A phenylalanine on a helix of the target, an HTH tetR-type domain-containing protein from Aureimonas ureilytica, is the landmark of this site: both the second and third helices of our 65-residue minibinder rest against it.

Target sequence: MVRADSPHRRSAAPQGSSRSAIVAAAEMLFLERGFGGVSVDELAAAAGVARRTLYNHFDSKEQIFAEVMSRMSADLAQALPPAVETMGDVKTVLRLVAEAVLEFQTRADYRALVSIVIAEGKQFEWLRGEFAQLNDPYLERFARFLSFLTEGQILACANPDLAARQFIGLFNEALFWPTLMGQSVTLGRQEVIDEAIGMFLLRYQGRS

Starting binder: MSEEELEEKLKELSPEELEDFIFFLRFMVNIEQAKRKKKGLPPLTAEEIEELARETYEILKRMRR

Computed backbone of the complex, before any changes:
Amino acid sequence: MVRADSPHRRSAAPQGSSRSAIVAAAEMLFLERGFGGVSVDELAAAAGVARRTLYNHFDSKEQIFAEVMSRMSADLAQALPPAVETMGDVKTVLRLVAEAVLEFQTRADYRALVSIVIAEGKQFEWLRGEFAQLNDPYLERFARFLSFLTEGQILACANPDLAARQFIGLFNEALFWPTLMGQSVTLGRQEVIDEAIGMFLLRYQGRS
Amino acid sequence: MSEEELEEKLKELSPEELEDFIFFLRFMVNIEQAKRKKKGLPPLTAEEIEELARETYEILKRMRR
């Protein structure tokens, strides 16, 4: 085999190291400049790799952005409380879910990604599809939890996917969306969450 | 179902199905432990946790249909 000392090879790093560097650079640049404001050459330069090395790992700028979204989705799914930390009834679990979702939504990277989709989604329609997939894994996990509670006759959710979305919506209108628009939250966080749980359980707690 | 029967059934689960079982079993245990703590009762015994495991398995089996 010929030696791999070609003049255009800048790095002998393992492929995983180069891939991670590309994704880290992409996360930083996309969050700063949006999707349309970053070129493949800028990504390669920021990652410290040749353009060819970048294309060895990714087919396109779109694929690189999808990887950033996928890592965010995994982080969000992991933010839901593990069962071992819940020491209570259904109210306690619902509170922990609400707090975990709200805490995750304070992350600058998550908020920047939401803003990119809003600002550029008309021009880059595929961005809306990628953002939907960001939230689907945690919503699916929460819906499966509600389905489990319904099968165990603790709740009565005929449509757990709908119920999961309803619960999230009950507090996001007051506690998340205004902050993304640069507005102050005027309602108390604890009261909003308490009322959301109350409304949810009034509708969905089993009566038998 | 015996403990041995449950163990055999659990071995037949996929990795994802086993993760669901473990997650929901922890939830059932946590709910019951919280109820007992509120009433000043002792925590669940190993036999009682085994009973919750059987219940959890049966719920998850029904959800697959």
């Amino acid at each position: 085999m010929v030696r791999a000392d070609s003049p255009h090879r800048r790095s002998a790093a393992p492929q995983g190291s180069s891939r991670s560097a590309i994704v880290a650079a992409a996360e930083m640049l996309f969050l700063e400049r949006g999707f349309g404001g970053v070129s493949v050459d800028e990504l390669a330069a920021a990652a410290g790799v040749a353009r060819r090395t970048l294309y060895n790992h990714f087919d396109s700028k779109e694929q690189i952005f999808a990887e950033v979204m996928s890592r965010m989705s995994a982080d969000l799914a992991q933010a839901l409380p593990p069962a071992v930390e819940t020491m209570g009834d259904v109210k306690t679990v619902l509170r922990l879910v609400a707090e975990a979702v709200l805490e995750f939504q304070t992350r600058a990277d998550y908020r920047a990604l939401v803003s990119i989709v809003i600002a550029e989604g008309k021009q880059f329609e595929w961005l809306r599809g990628e953002f939907a997939q960001l939230n689907d894994p945690y919503l699916e996990r929460f819906a499966r939890f509600l389905s489990f509670l319904t099968e165990g006759q603790i709740l009565a959710c005929a449509n757990p996917d709908l119920a999961a979305r309803q619960f999230i919506g009950l507090f996001n209108e007051a506690l998340f969306w205004p902050t993304l628009m640069g507005q102050s939250v005027t309602l108390g966080r604890q009261e909003v969450i308490d009322e959301a749980i109350g409304m949810f359980l009034l509708r969905y707690q089993g009566r038998s | 179902m015996s403990e041995e029967e449950l163990e055999e059934k659990l071995k037949e689960l996929s990795p994802e199905e086993l993760e669901d079982f473990i997650f929901f079993l922890r939830f059932m245990v946590n709910i019951e432990q919280a109820k007992r703590k509120k009433k000043g009762l002792p925590p669940l015994t190993a036999e009682e946790i085994e009973e919750l495991a059987r219940e959890t398995y049966e719920i998850l089996k029904r959800m697959r249909r």

The structures here are computed rather than measured, and so is every effect on binding, which reflects how a structure prediction model judges the interface.

That landmark is target Phe148, and any residue numbered above 65 here is likewise the target's. Binder helix 2 lays Phe23, Phe24, Phe27 and Met28 across a hydrophobic surface that also includes target Ala83, Val93, Phe145 and Leu149, while helix 3 adds Ile59 and Met63. At the rim, binder Asp20 and Arg62 form salt bridges with target Arg144 and Glu151, respectively. Each variant is built on the current lead, initially this starting design, and compared with it.

## Variant 1: position 23

The substitution p.Phe23His is computed to be roughly neutral and is set aside. On helix 2, the phenylalanine contacts target Ala83 and Phe145; histidine keeps Ala83 but exchanges Phe145 for Pro82. A smaller, more polar ring seems acceptable here, perhaps because the new contact offsets the lost one.

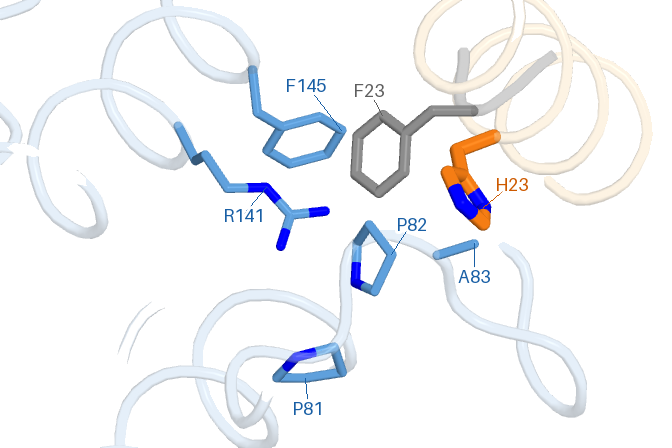
Close-up of p.Phe23His, with the old side chain gray, the new one orange, and target residues including Pro82, Ala83 and Phe145 blue. Dashes in these pictures mark polar contacts in a single prediction; the text goes by what most predictions agree on, which may be fewer bonds.

## Variant 2: position 24

For p.Phe24Tyr the predicted effect is positive, making it the current lead. The helix 2 ring still lies against target Phe145 and Phe148, now carrying a hydroxyl. Elsewhere, binder Glu16 gains a salt bridge to Arg144, Arg26 reaches Val84 and Ile31 reaches Asp89, while Met63 leaves Glu151. The benefit may come from a subtle reseating of the binder.

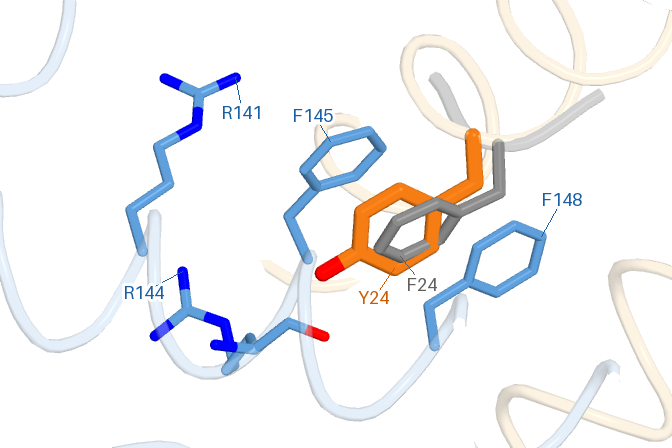
The p.Phe24Tyr substitution beside target Arg141, Arg144, Phe145 and Phe148.

## Variant 3: position 34

With p.Ala34Thr, predicted binding is essentially unchanged, so alanine stays. Farther along helix 2, it only grazes target loop residues Met87 and Gly88, and threonine grazes just Gly88. Binder Asn30 picks up a hydrogen bond to the Val84 backbone, to no evident advantage.

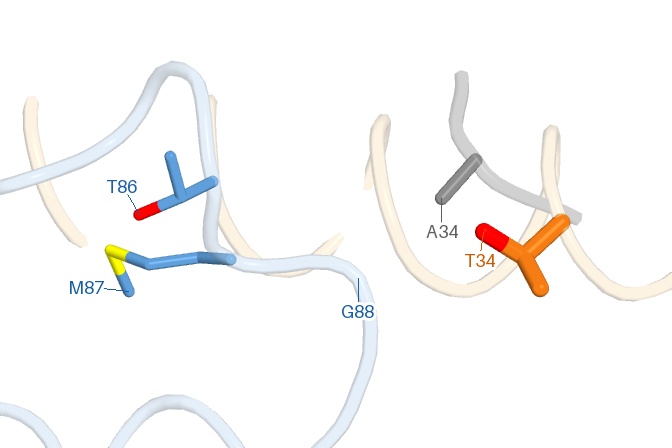
The p.Ala34Thr substitution with target Thr86, Met87 and Gly88.

## Variant 4: position 14

Next comes p.Ser14Thr, whose predicted effect is neutral; it is not kept. Neither side chain makes lasting contact with the target from this binder loop, and losing the contact between binder Arg26 and target Val84 appears to cost little.

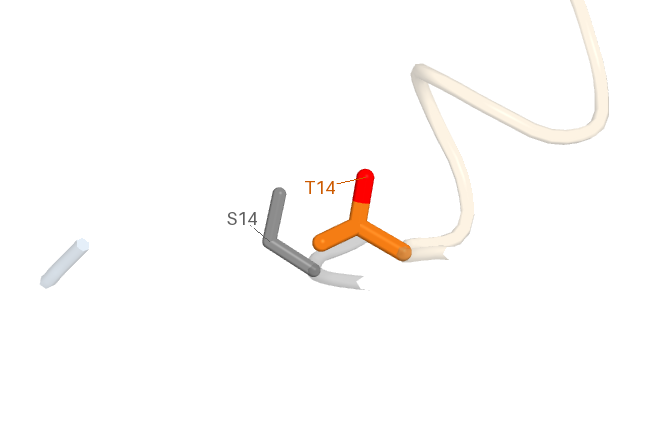
Close-up of p.Ser14Thr, with no target residue near enough to draw.

## Variant 5: position 59

The substitution p.Ile59Leu is predicted to boost binding and joins the current lead. From helix 3, leucine keeps isoleucine's contacts with target Phe148 and Glu151 and also reaches Gly152. Moving the branch point outward probably lets the same hydrophobic volume fit the space beside that glycine. Meanwhile, binder Phe23 gains Pro82 and Ile31 loses Asp89.

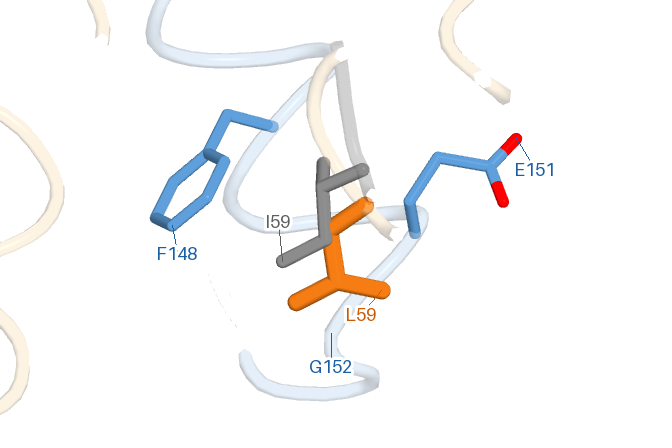
The p.Ile59Leu substitution beside target Phe148, Glu151 and Gly152.

## Variant 6: position 59

At the same position, p.Leu59Gln is computed to be unfavorable, and leucine remains. Glutamine still meets target Phe148 and Glu151 but misses Gly152, and its polar amide is presumably a poorer partner for this surface. Helix 2 changes too: binder Phe27 loses Asp89 and Val90, and Phe23 trades Pro82 for Val84.

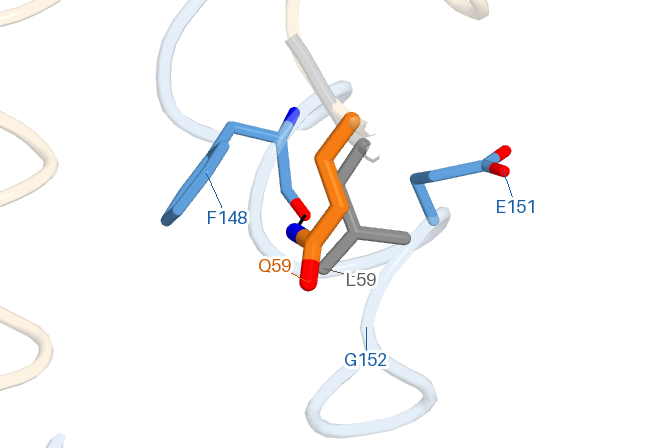
The p.Leu59Gln substitution beside target Phe148, Glu151 and Gly152.

## Variant 7: position 63

The predicted effect of p.Met63Ala is positive, and it is carried forward. Near the end of helix 3, methionine leans on target Arg144, Ser147 and Phe148. Alanine gives up Arg144, keeps the others, and hydrogen-bonds to Ser147 through its own backbone. Binder Arg62 now packs against Glu151, and Arg64 against Arg144 despite their like charges. A shorter side chain plausibly lets the helix settle closer.

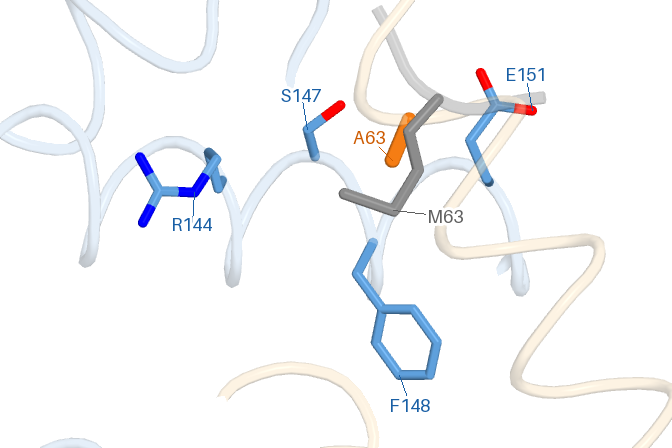
The p.Met63Ala substitution with target Arg144, Ser147, Phe148 and Glu151.

## Variant 8: position 24

Introducing p.Tyr24Met is predicted to diminish binding sharply, so tyrosine stays. In the current lead it contacts target Phe145 and Phe148 and also hydrogen-bonds to the Phe145 backbone. With methionine, the binder cannot be placed reliably, leaving no new contacts to interpret. My inference is that a flexible chain cannot stand in for a broad, rigid ring here.

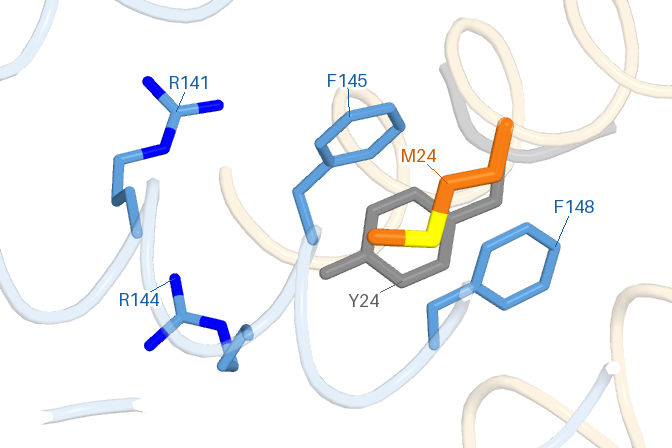
The p.Tyr24Met substitution with target Arg141, Arg144, Phe145 and Phe148.

## Variant 9: position 63

For p.Ala63Gly the predicted effect is negative, and alanine is retained. Glycine preserves the backbone hydrogen bond to target Ser147 but loses the packing against Ser147 and Phe148. Smallness alone is apparently insufficient: the methyl group supplies contact, and alanine is also the better helix former.

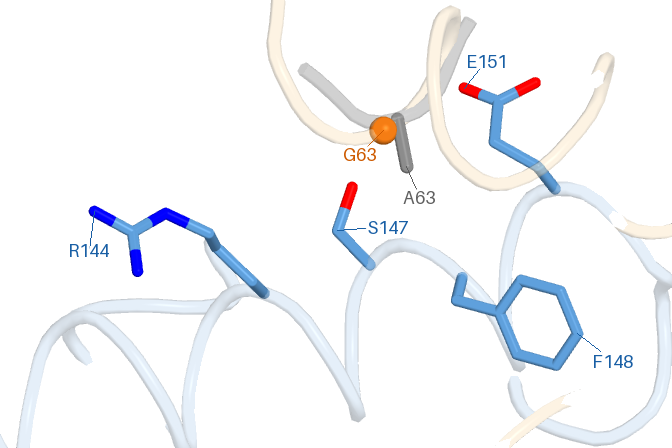
The p.Ala63Gly substitution near target Arg144, Ser147, Phe148 and Glu151.

## Variant 10: positions 15 and 60

Together, p.Pro15Gly + p.Leu60Gln are computed to be favorable, and both enter the current lead. Position 15, at the start of helix 2, has no stable target contact either way, and position 60 on helix 3 only brushes target Phe148 before and after. Binder Arg64 withdraws from Arg144, which may relieve repulsion. The substituted residues' own contacts do not explain the gain, and neither can be credited alone.

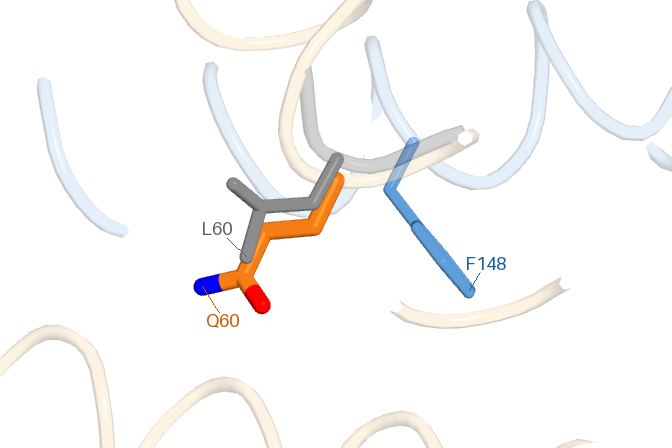
The p.Leu60Gln substitution beside target Phe148.

## Variant 11: position 11

The substitution p.Lys11Ala makes no appreciable difference to predicted binding and is dropped. Neither residue engages the target from helix 1, so the lysine's charge seems dispensable for the interface.

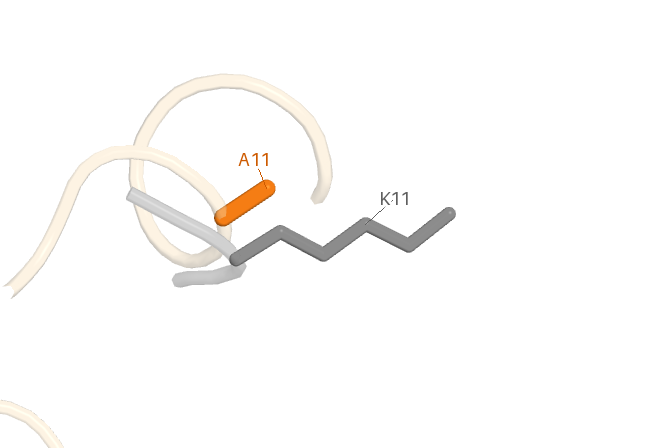
Close-up of p.Lys11Ala, with no target residue within drawing range.

## Variant 12: positions 3 and 58

The pair p.Glu3Arg + p.Glu58Gln is computed to be neutral, leaving the current lead in place. These positions, on helices 1 and 3, lack persistent target contacts in either form, which probably explains why a shift toward positive charge matters so little.

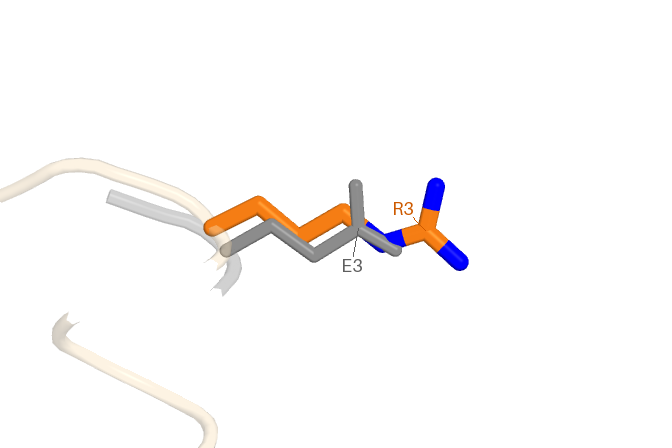
Close-up of p.Glu3Arg, with no target residue close enough to show.

## Variant 13: positions 27 and 60

For p.Phe27Gln + p.Gln60Ser the predicted effect is strongly negative, and neither is kept. Binder Phe27 reaches from helix 2 to target Asp89, Val90, Val93, Phe145 and Leu149; glutamine retains only Phe145. Position 60 still just skims Phe148, and binder Ile31 gains Ile154. Vacating a largely hydrophobic pocket is the likelier cause, although this variant does not separate the substitutions.

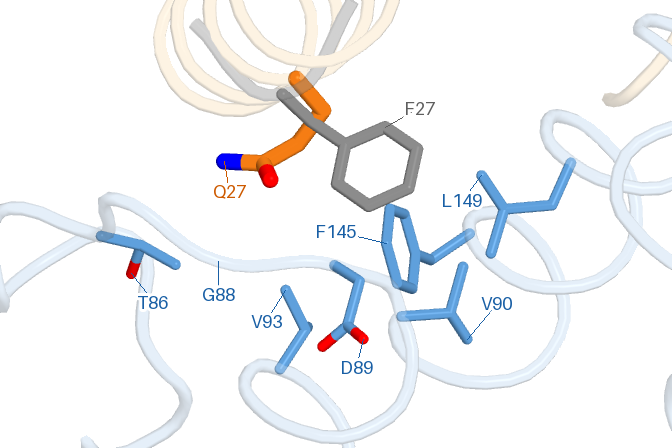
The p.Phe27Gln substitution among target residues including Asp89, Val90, Val93, Phe145 and Leu149.

## Variant 14: positions 24 and 63

Combining p.Tyr24Phe + p.Ala63Met is predicted to diminish binding, so the current lead stands. Both restored starting residues add contact with target Arg144, but the hydrogen bonds to the Phe145 backbone and to Ser147 disappear. Binder Glu19 and Asp20 also lose their salt bridges to Arg141. The result agrees with the earlier single substitutions, though the cost cannot be apportioned.

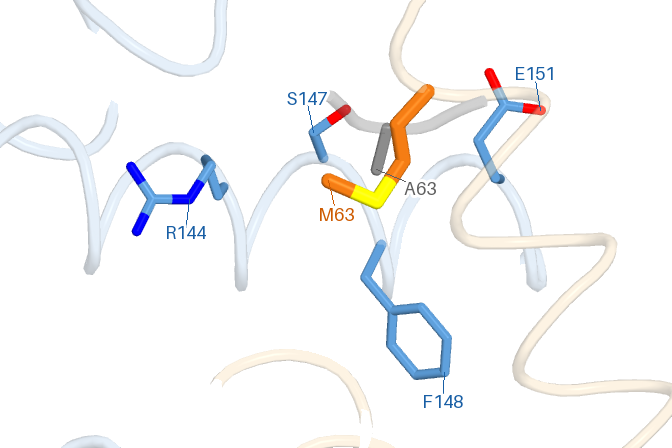
The p.Ala63Met substitution with target Arg144, Ser147, Phe148 and Glu151.

## Variant 15: positions 23 and 31

Predicted binding holds about level with p.Phe23Leu + p.Ile31Phe, which is not adopted. On helix 2, Leu23 keeps target Pro81 and Val84 but loses Phe145, while Phe31 keeps Gly88 and adds Ile154, which binder Met28 now touches too. The gains and losses may cancel, or each may simply be minor.

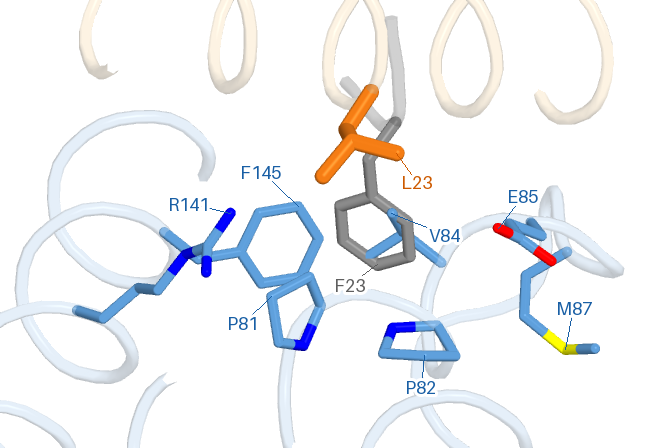
The p.Phe23Leu substitution with target residues including Pro81, Val84 and Phe145.

## Variant 16: positions 26 and 31

The pair p.Arg26Val + p.Ile31His is predicted to boost binding and becomes the current lead. On helix 2, where arginine only grazes target Val84, valine sits against Ala83 and Val84. His31 keeps the Gly88 contact, hydrogen-bonds to that residue's backbone and reaches Ile154, as does binder Met28. Closer hydrophobic packing and a polar partner for the loop backbone could each help, apparently outweighing losses such as the salt bridge from binder Glu19 to Arg141.

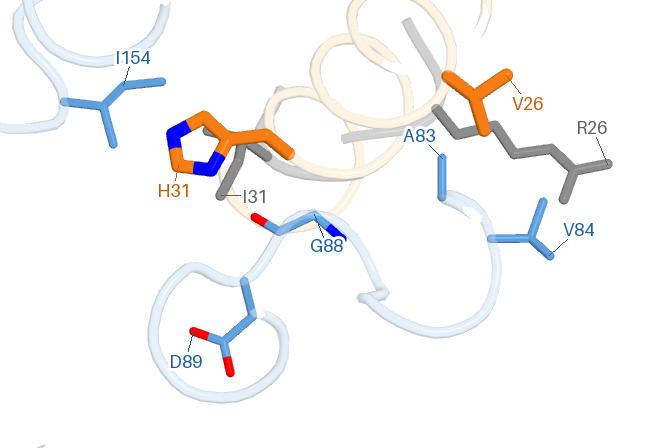
Close-up of p.Arg26Val + p.Ile31His with target Ala83, Val84, Gly88, Asp89 and Ile154.

## Variant 17: position 24

The substitution p.Tyr24Thr is computed to be strongly unfavorable and is discarded. Tyrosine spans target Phe145 and Phe148, whereas the short, branched threonine reaches only Phe148. On helix 3, Thr56 loses Phe148, Arg62 loses its packing against Glu151, and Ala63 loses its hydrogen bond to Ser147. Renewed contacts with Arg141 do not compensate, suggesting that the ring helps seat both helices.

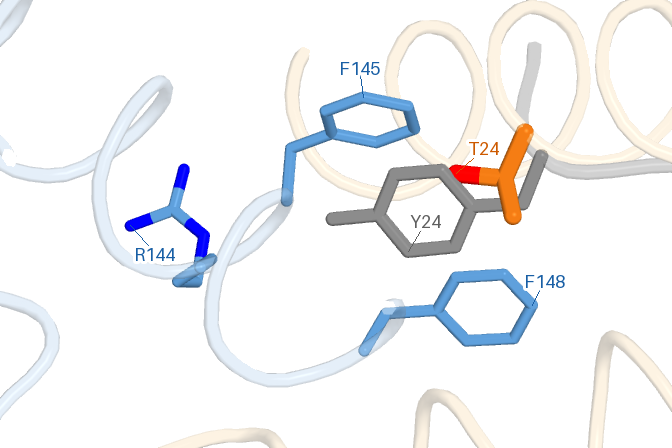
The p.Tyr24Thr substitution beside target Arg144, Phe145 and Phe148.

## Variant 18: positions 12 and 54

With p.Glu12Lys + p.Arg54Ile, the predicted effect is negligible, and the current lead is unchanged. The charge reversal on helix 1 and the hydrophobic replacement on helix 3 both fall where neither old nor new side chains hold a target contact.

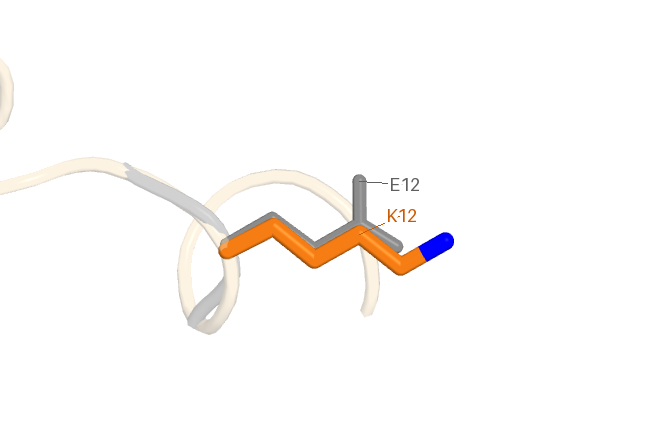
Close-up of p.Glu12Lys, with no target residue near enough to include.

## The final design

The best design overall is variant 16, carrying p.Pro15Gly + p.Phe24Tyr + p.Arg26Val + p.Ile31His + p.Ile59Leu + p.Leu60Gln + p.Met63Ala. Its interface is confidently modelled and computed to be far more favorable than the starting one.

Final binder: MSEEELEEKLKELSGEELEDFIFYLVFMVNHEQAKRKKKGLPPLTAEEIEELARETYELQKRARR

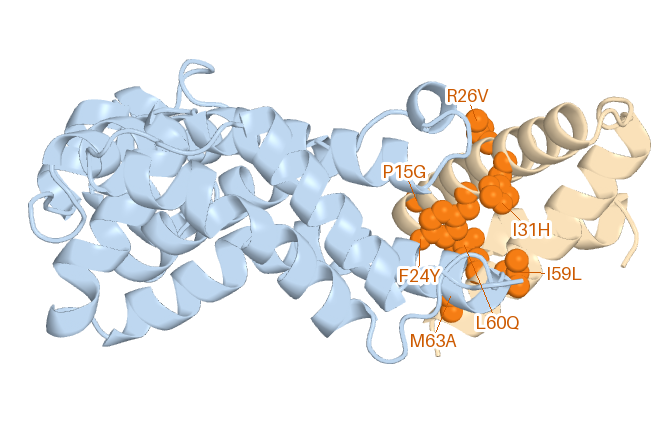
The whole final complex, with the target pale blue, the binder pale orange, and side chains that differ from the start as orange spheres.

## What this target wants

The predictions favor an aromatic core on binder helix 2. Position 24 wants a ring across target Phe145 and Phe148, with tyrosine ahead of phenylalanine, although its hydrogen bond appears in only some models and not the final one. Phe27 fills the pocket by target Val93, Phe145 and Leu149 and looks worth preserving, on the evidence of a paired substitution. Position 23 is more forgiving. Val26 and His31 are favored as a pair, the valine against target Ala83 and Val84, the histidine against Gly88 and Ile154.

On helix 3, the models prefer leucine at 59, reaching target Gly152, and alanine at 63, which keeps contact with Phe148 while its backbone bonds to Ser147. Complementary charges line the final rim, with binder Glu16 and Asp20 facing target Arg144, Asp20 also facing Arg141, and Arg62 facing Glu151, though none of these is substituted directly.

The predictions argue most strongly against methionine or threonine at 24 and against glutamine at 27 combined with serine at 60. They also disfavor glutamine at 59 and either methionine or glycine at 63. Variants that alter only positions away from the interface leave predicted binding much as it is.